Researcher: A lone tryptophan stands out in this site on ribosomal RNA large subunit methyltransferase H from Chlamydiota.

The target sequence is MLKVKIYTIHKTKENWLNEAIAEYEKRLTKDIKFDWQILKDEKDLIKKVLKEKFYICLDEKAKSLTSIEFSKKIFNFFENHKSKISFVIGSDIGLSQKIKLKANYTMSLSKLTFTHQMVRLILIEQLYRAFQISKNTKYHK

The starting 75-residue minibinder is SRLELIKNAVQKAGKKALEEDLSLADFFENVYADLRKNGVLPPGVIDPSPLSKSEKQVLAKYFREFLDELKRRKQ

Modeller: All the structures and binding outcomes here come from computation, and none is a measurement. Mutated residues are always the binder's, and their contact partners are the target's.

Researcher: What does serine in place of Lys74 do? That helix 3 lysine has no lasting target contact.

Modeller: The mutation is computed to be favorable, making this candidate the incumbent, the design that further mutations build on. Ser74 hydrogen-bonds to Arg27, which plausibly suits a small, neutral neighbor here.

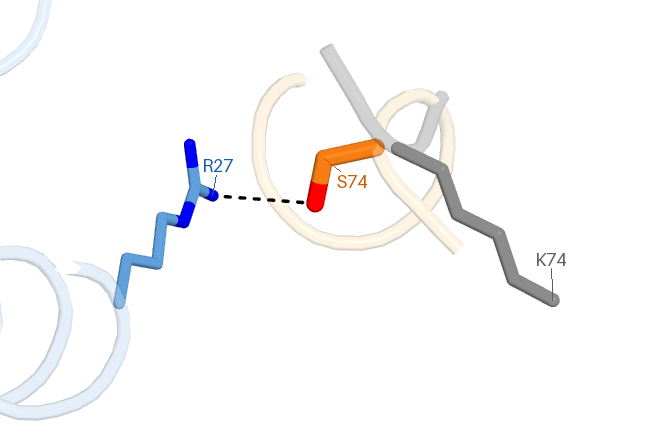
Serine (orange) in place of Lys74 (gray), beside target Arg27 (blue). Only one of the repeated predictions is pictured each time, with dashes for its possible hydrogen bonds; the text goes by what most predictions agree on, which may be fewer bonds.

Researcher: And glutamate in place of Lys71, which lies against Glu23?

Modeller: That is computed to be strongly unfavorable. Glu71 still meets Glu23, so the two negative charges probably repel. Binder Leu67 also loses Ala20.

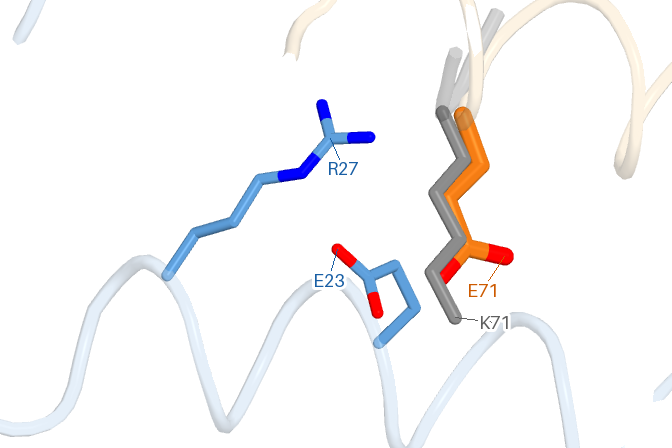
Glutamate in place of Lys71, with target Glu23 and Arg27.

Researcher: Phe63 touches the tryptophan, Trp16. What about isoleucine in its place?

Modeller: It is computed to be unfavorable. Ile63 still reaches Trp16, but binder Phe28 loses Ile122 and Leu67 loses Ala20. A flat ring may support the surrounding packing better than a branched chain.

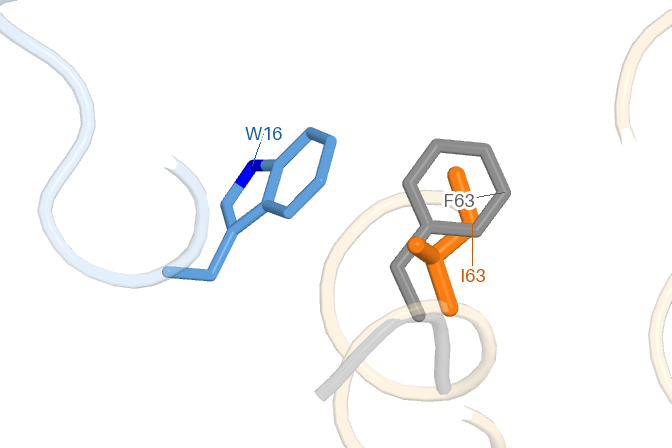
Isoleucine in place of Phe63, with target Trp16.

Researcher: Take glutamine in place of Ala25, which grazes Leu109, Ser110, Phe114 and Ile122, plus glutamate in place of Lys71, beside Glu23.

Modeller: The pair is computed to be strongly unfavorable, and there is no reliable structure to interpret. Glu71 is already harmful alone, so glutamine's share is unknown.

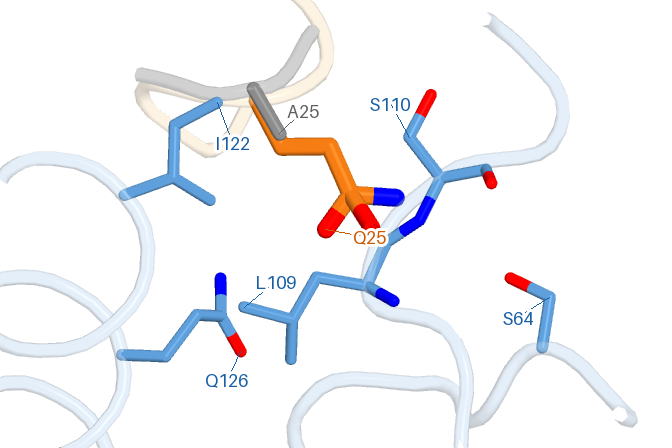
Glutamine in place of Ala25, with target Ser64, Leu109, Ser110, Ile122 and Gln126.

Researcher: What about phenylalanine in place of Lys71, at that same Glu23 contact?

Modeller: Computed to be favorable, it joins Ser74 in the incumbent. Phe71 rests against Ala20, Glu23 and Tyr24, and its backbone hydrogen-bonds to Arg27. Covering this helix face apparently outweighs offering an opposite charge.

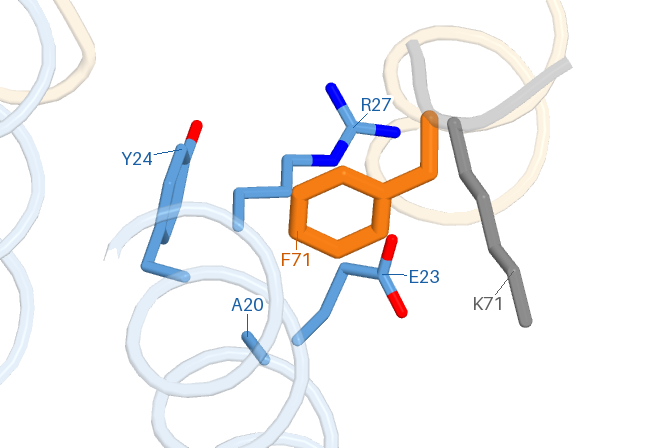
Phenylalanine in place of Lys71, with target Ala20, Glu23, Tyr24 and Arg27.

Researcher: On helix 2, Leu24 contacts the target's Tyr24, Leu121 and Glu125, its backbone bonding to the last. How does tyrosine fare in its place?

Modeller: The candidate is computed to be strongly unfavorable. The tyrosine keeps those neighbors and hydrogen-bonds to target Tyr24, but the backbone bond goes, as do helix 2 contacts with Ser110, Phe114 and Ile122. The ring is probably too bulky.

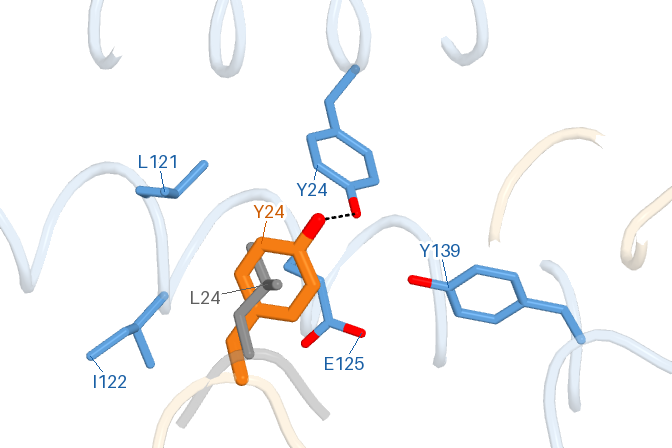
Tyrosine in place of Leu24, with target Tyr24, Leu121, Ile122, Glu125 and Tyr139.

Researcher: And tryptophan in place of Ser23, a loop residue against Arg129?

Modeller: It is computed to be neutral, so the incumbent stays. Trp23 adds Thr66, Ser67 and Gln126, but the binder shifts and sheds contacts with Thr113 and Phe114. Gains and losses seem to cancel.

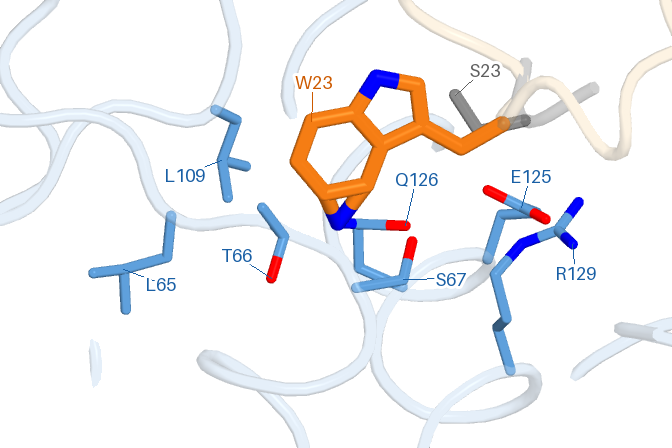
Tryptophan in place of Ser23, with target residues including Thr66, Ser67, Gln126 and Arg129.

Researcher: Leu67 leans on Trp16. What happens with alanine in its place?

Modeller: Little change is computed, and leucine stays. Ala67 has no stable contact, and the binder shifts, its Asp21 trading Arg129 for His140 and Lys141. That rearrangement may compensate.

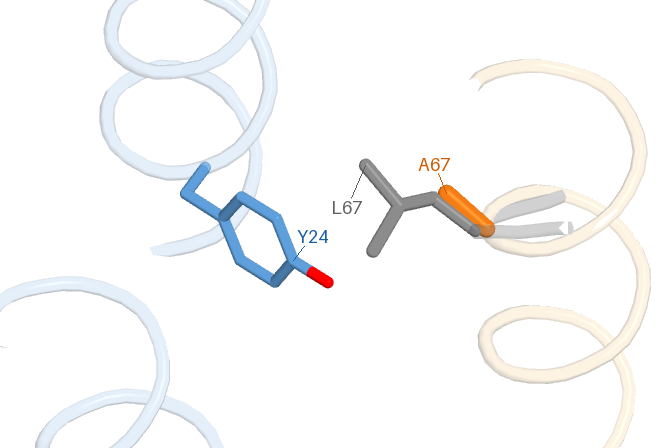
Alanine in place of Leu67 near target Tyr24, with the old binder overlaid on the new pose.

Researcher: Suppose lysine returns in place of Ser74, the partner of Arg27.

Modeller: The reversal is computed to be neutral, and serine stays. Lys74 bonds to Arg27 through its backbone, though its charge sits near Arg129. Serine's earlier advantage seems to depend on context, perhaps on what occupies binder position 71.

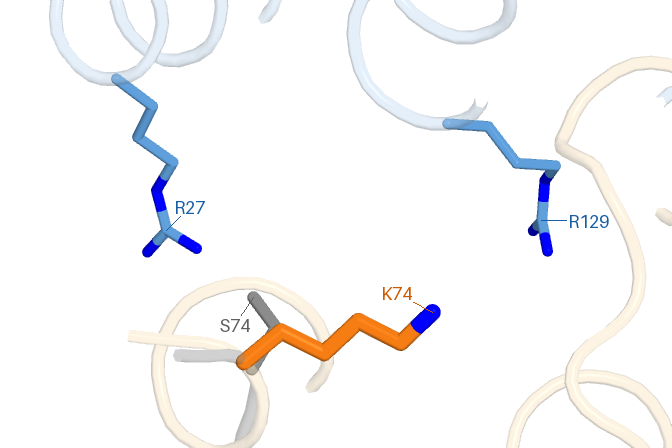
Lysine in place of Ser74, with target Arg27 and Arg129.

Researcher: What of phenylalanine in place of Ala60, which just brushes Trp16?

Modeller: It is computed to make little difference and is not kept. Phe60 contacts Glu14 and Trp16, while binder Asp21 gains Lys141 but loses its Arg129 salt bridge, possibly offsetting the added packing.

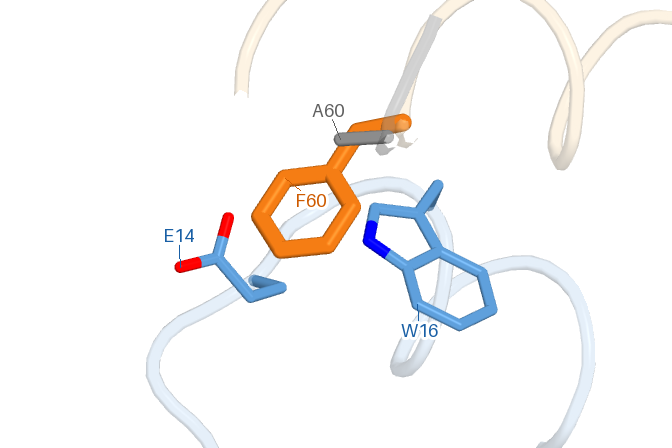
Phenylalanine in place of Ala60, with target Glu14 and Trp16.

Researcher: Consider glutamate in place of Asp21 with glycine in place of Glu29. Asp21 salt-bridges Arg129, while Glu29 hydrogen-bonds to Ser110 and Lys111 and touches Leu112 and Phe114.

Modeller: Together they are computed to be neutral, and neither is kept. Glu21 retains only a backbone bond to Arg129, and Gly29 hardly reaches the target. The lost polar contacts may be worth little, since water competes for them.

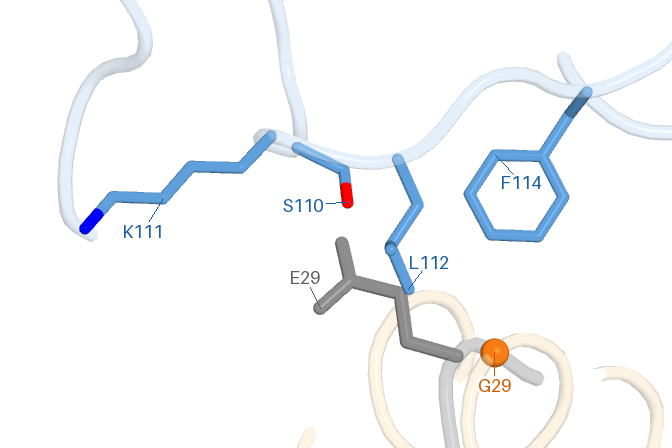
Glycine in place of Glu29, with target Ser110, Lys111, Leu112 and Phe114.

Researcher: Tyr32 sits against Phe114. What about phenylalanine in its place?

Modeller: This mutation is computed to be favorable and enters the incumbent. Phe32 touches both Phe114 and Met118, a nonpolar patch that likely prefers a ring without a hydroxyl. Binder Asp21 also moves from Arg129 to His140 and Lys141.

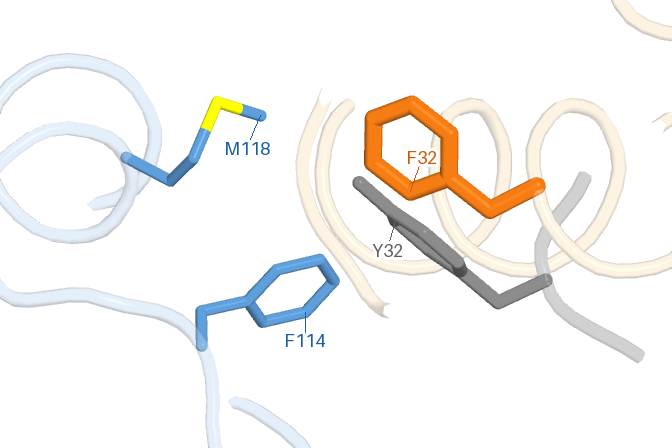
Phenylalanine in place of Tyr32, with target Phe114 and Met118.

Researcher: How about asparagine in place of Asp21, now against His140 and Lys141, with proline in place of Leu70, against Tyr139?

Modeller: That combination is computed to be strongly unfavorable. Asn21 merely touches Lys141, Pro70 only skims Arg27, and helix 3 loses contacts with Glu14 and Trp16. Proline, lacking a backbone amide hydrogen, may disrupt that helix, though neither mutation is isolated.

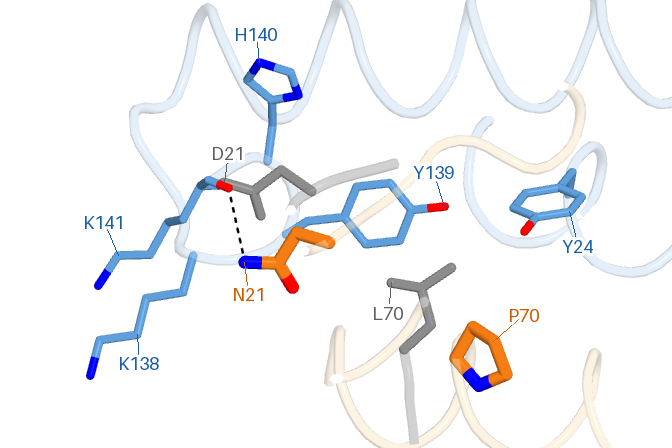
Asparagine in place of Asp21 and proline in place of Leu70, with target Tyr24 and Lys138 through Lys141.

Researcher: And asparagine in place of Ile46, a loop residue on Thr113 and Phe114, with phenylalanine in place of Leu59, on Trp16?

Modeller: The candidate is computed to be favorable, and both carry forward. Asn46 hydrogen-bonds to the Thr113 backbone while keeping Phe114, and Phe59 meets Trp16. The new bond, the aromatic pairing or both could be responsible.

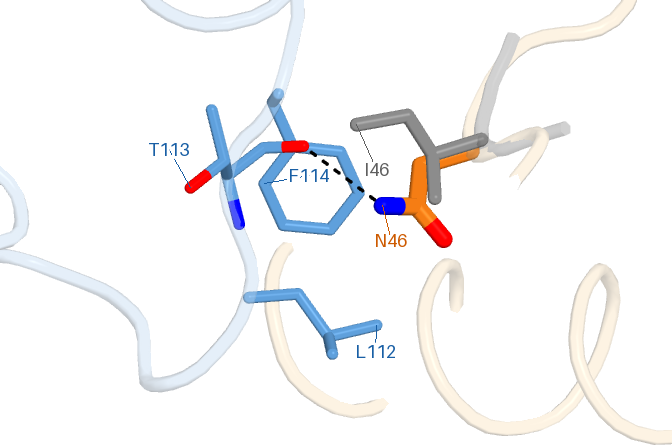
Asparagine in place of Ile46, with target Leu112, Thr113 and Phe114.

Researcher: What about methionine in place of Phe59 and phenylalanine in place of Leu70, the respective neighbors of Trp16 and Tyr139?

Modeller: These are computed to be strongly unfavorable. Met59 lets go of Trp16, Phe70 still touches Tyr139, and binder Asn46 loses Phe114. Lost tryptophan packing or crowding from the new ring could explain it.

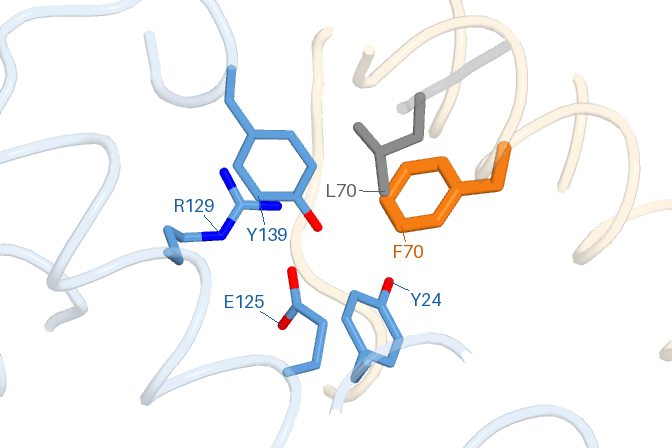
Phenylalanine in place of Leu70, with target Tyr24, Glu125, Arg129 and Tyr139.

Researcher: Leu22 bonds to Arg129 through its backbone. What does isoleucine do in its place?

Modeller: The swap is computed to be neutral, leaving the incumbent unchanged. Ile22 keeps that bond, presumably because it needs no particular side chain.

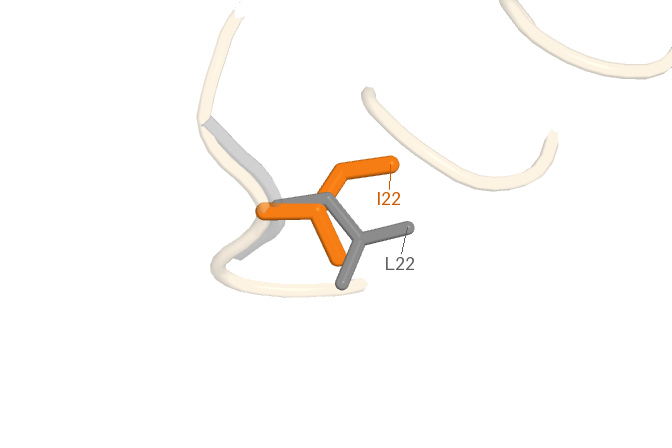
Isoleucine in place of Leu22, with no target residue near enough to draw.

Researcher: Take serine in place of Asp21, by His140 and Lys141, with proline in place of Phe28, which spans Trp16, Phe114, Met118 and Leu121.

Modeller: The pair is computed to be strongly unfavorable. Ser21 holds on to Lys141, but Pro28 keeps only Met118, and binder Phe32 loses Phe114. Removing a central ring and straining helix 2 is the likely cause, although serine's part cannot be separated.

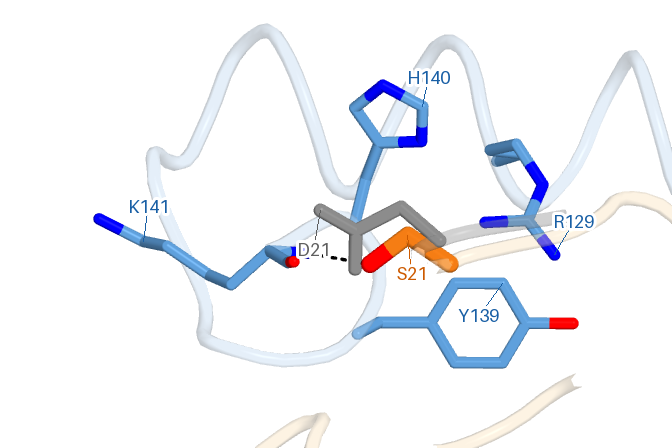
Serine in place of Asp21, with target Arg129, Tyr139, His140 and Lys141.

Researcher: Which design comes out best overall?

Modeller: The incumbent carrying Phe32, Asn46, Phe59, Phe71 and Ser74, which is computed to be far more favorable than the start and has a confidently predicted interface.

Its sequence is SRLELIKNAVQKAGKKALEEDLSLADFFENVFADLRKNGVLPPGVNDPSPLSKSEKQVFAKYFREFLDELFRRSQ

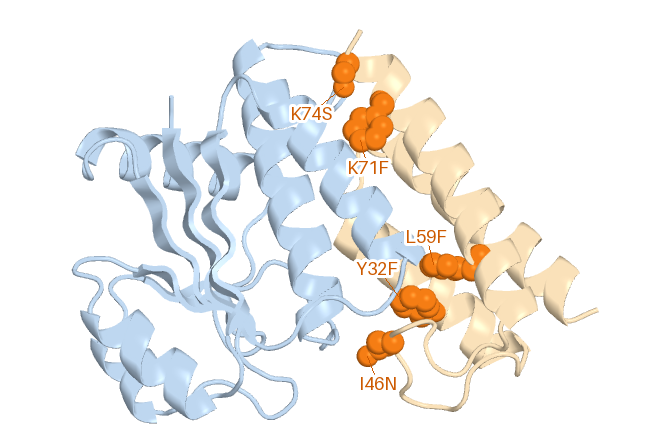
The final complex, with the target pale blue, the binder pale orange and side chains that differ from the start as orange spheres.

Researcher: So what does this target want from a binder?

Modeller: The predictions favor nonpolar packing from two helices. On helix 2, that means leucine at 24 against Leu121, and phenylalanines at 28 and 32 over Phe114 and Met118. On helix 3, it means phenylalanine at 63 beside Trp16 and at 71 across Glu23 and Tyr24. Binder Phe59 on Trp16 and Asn46 at the Thr113 backbone are favored as a pair. Serine suits position 74, though its advantage varies, and positions 22, 23, 60 and 67 tolerate the substitutions considered.

The predictions disfavor negative charge facing the target's Glu23, tyrosine's bulk at binder position 24 and isoleucine at 63. On the weaker evidence of paired mutations, they also argue for keeping binder Leu70 against Tyr139 and for leaving proline out of both helices.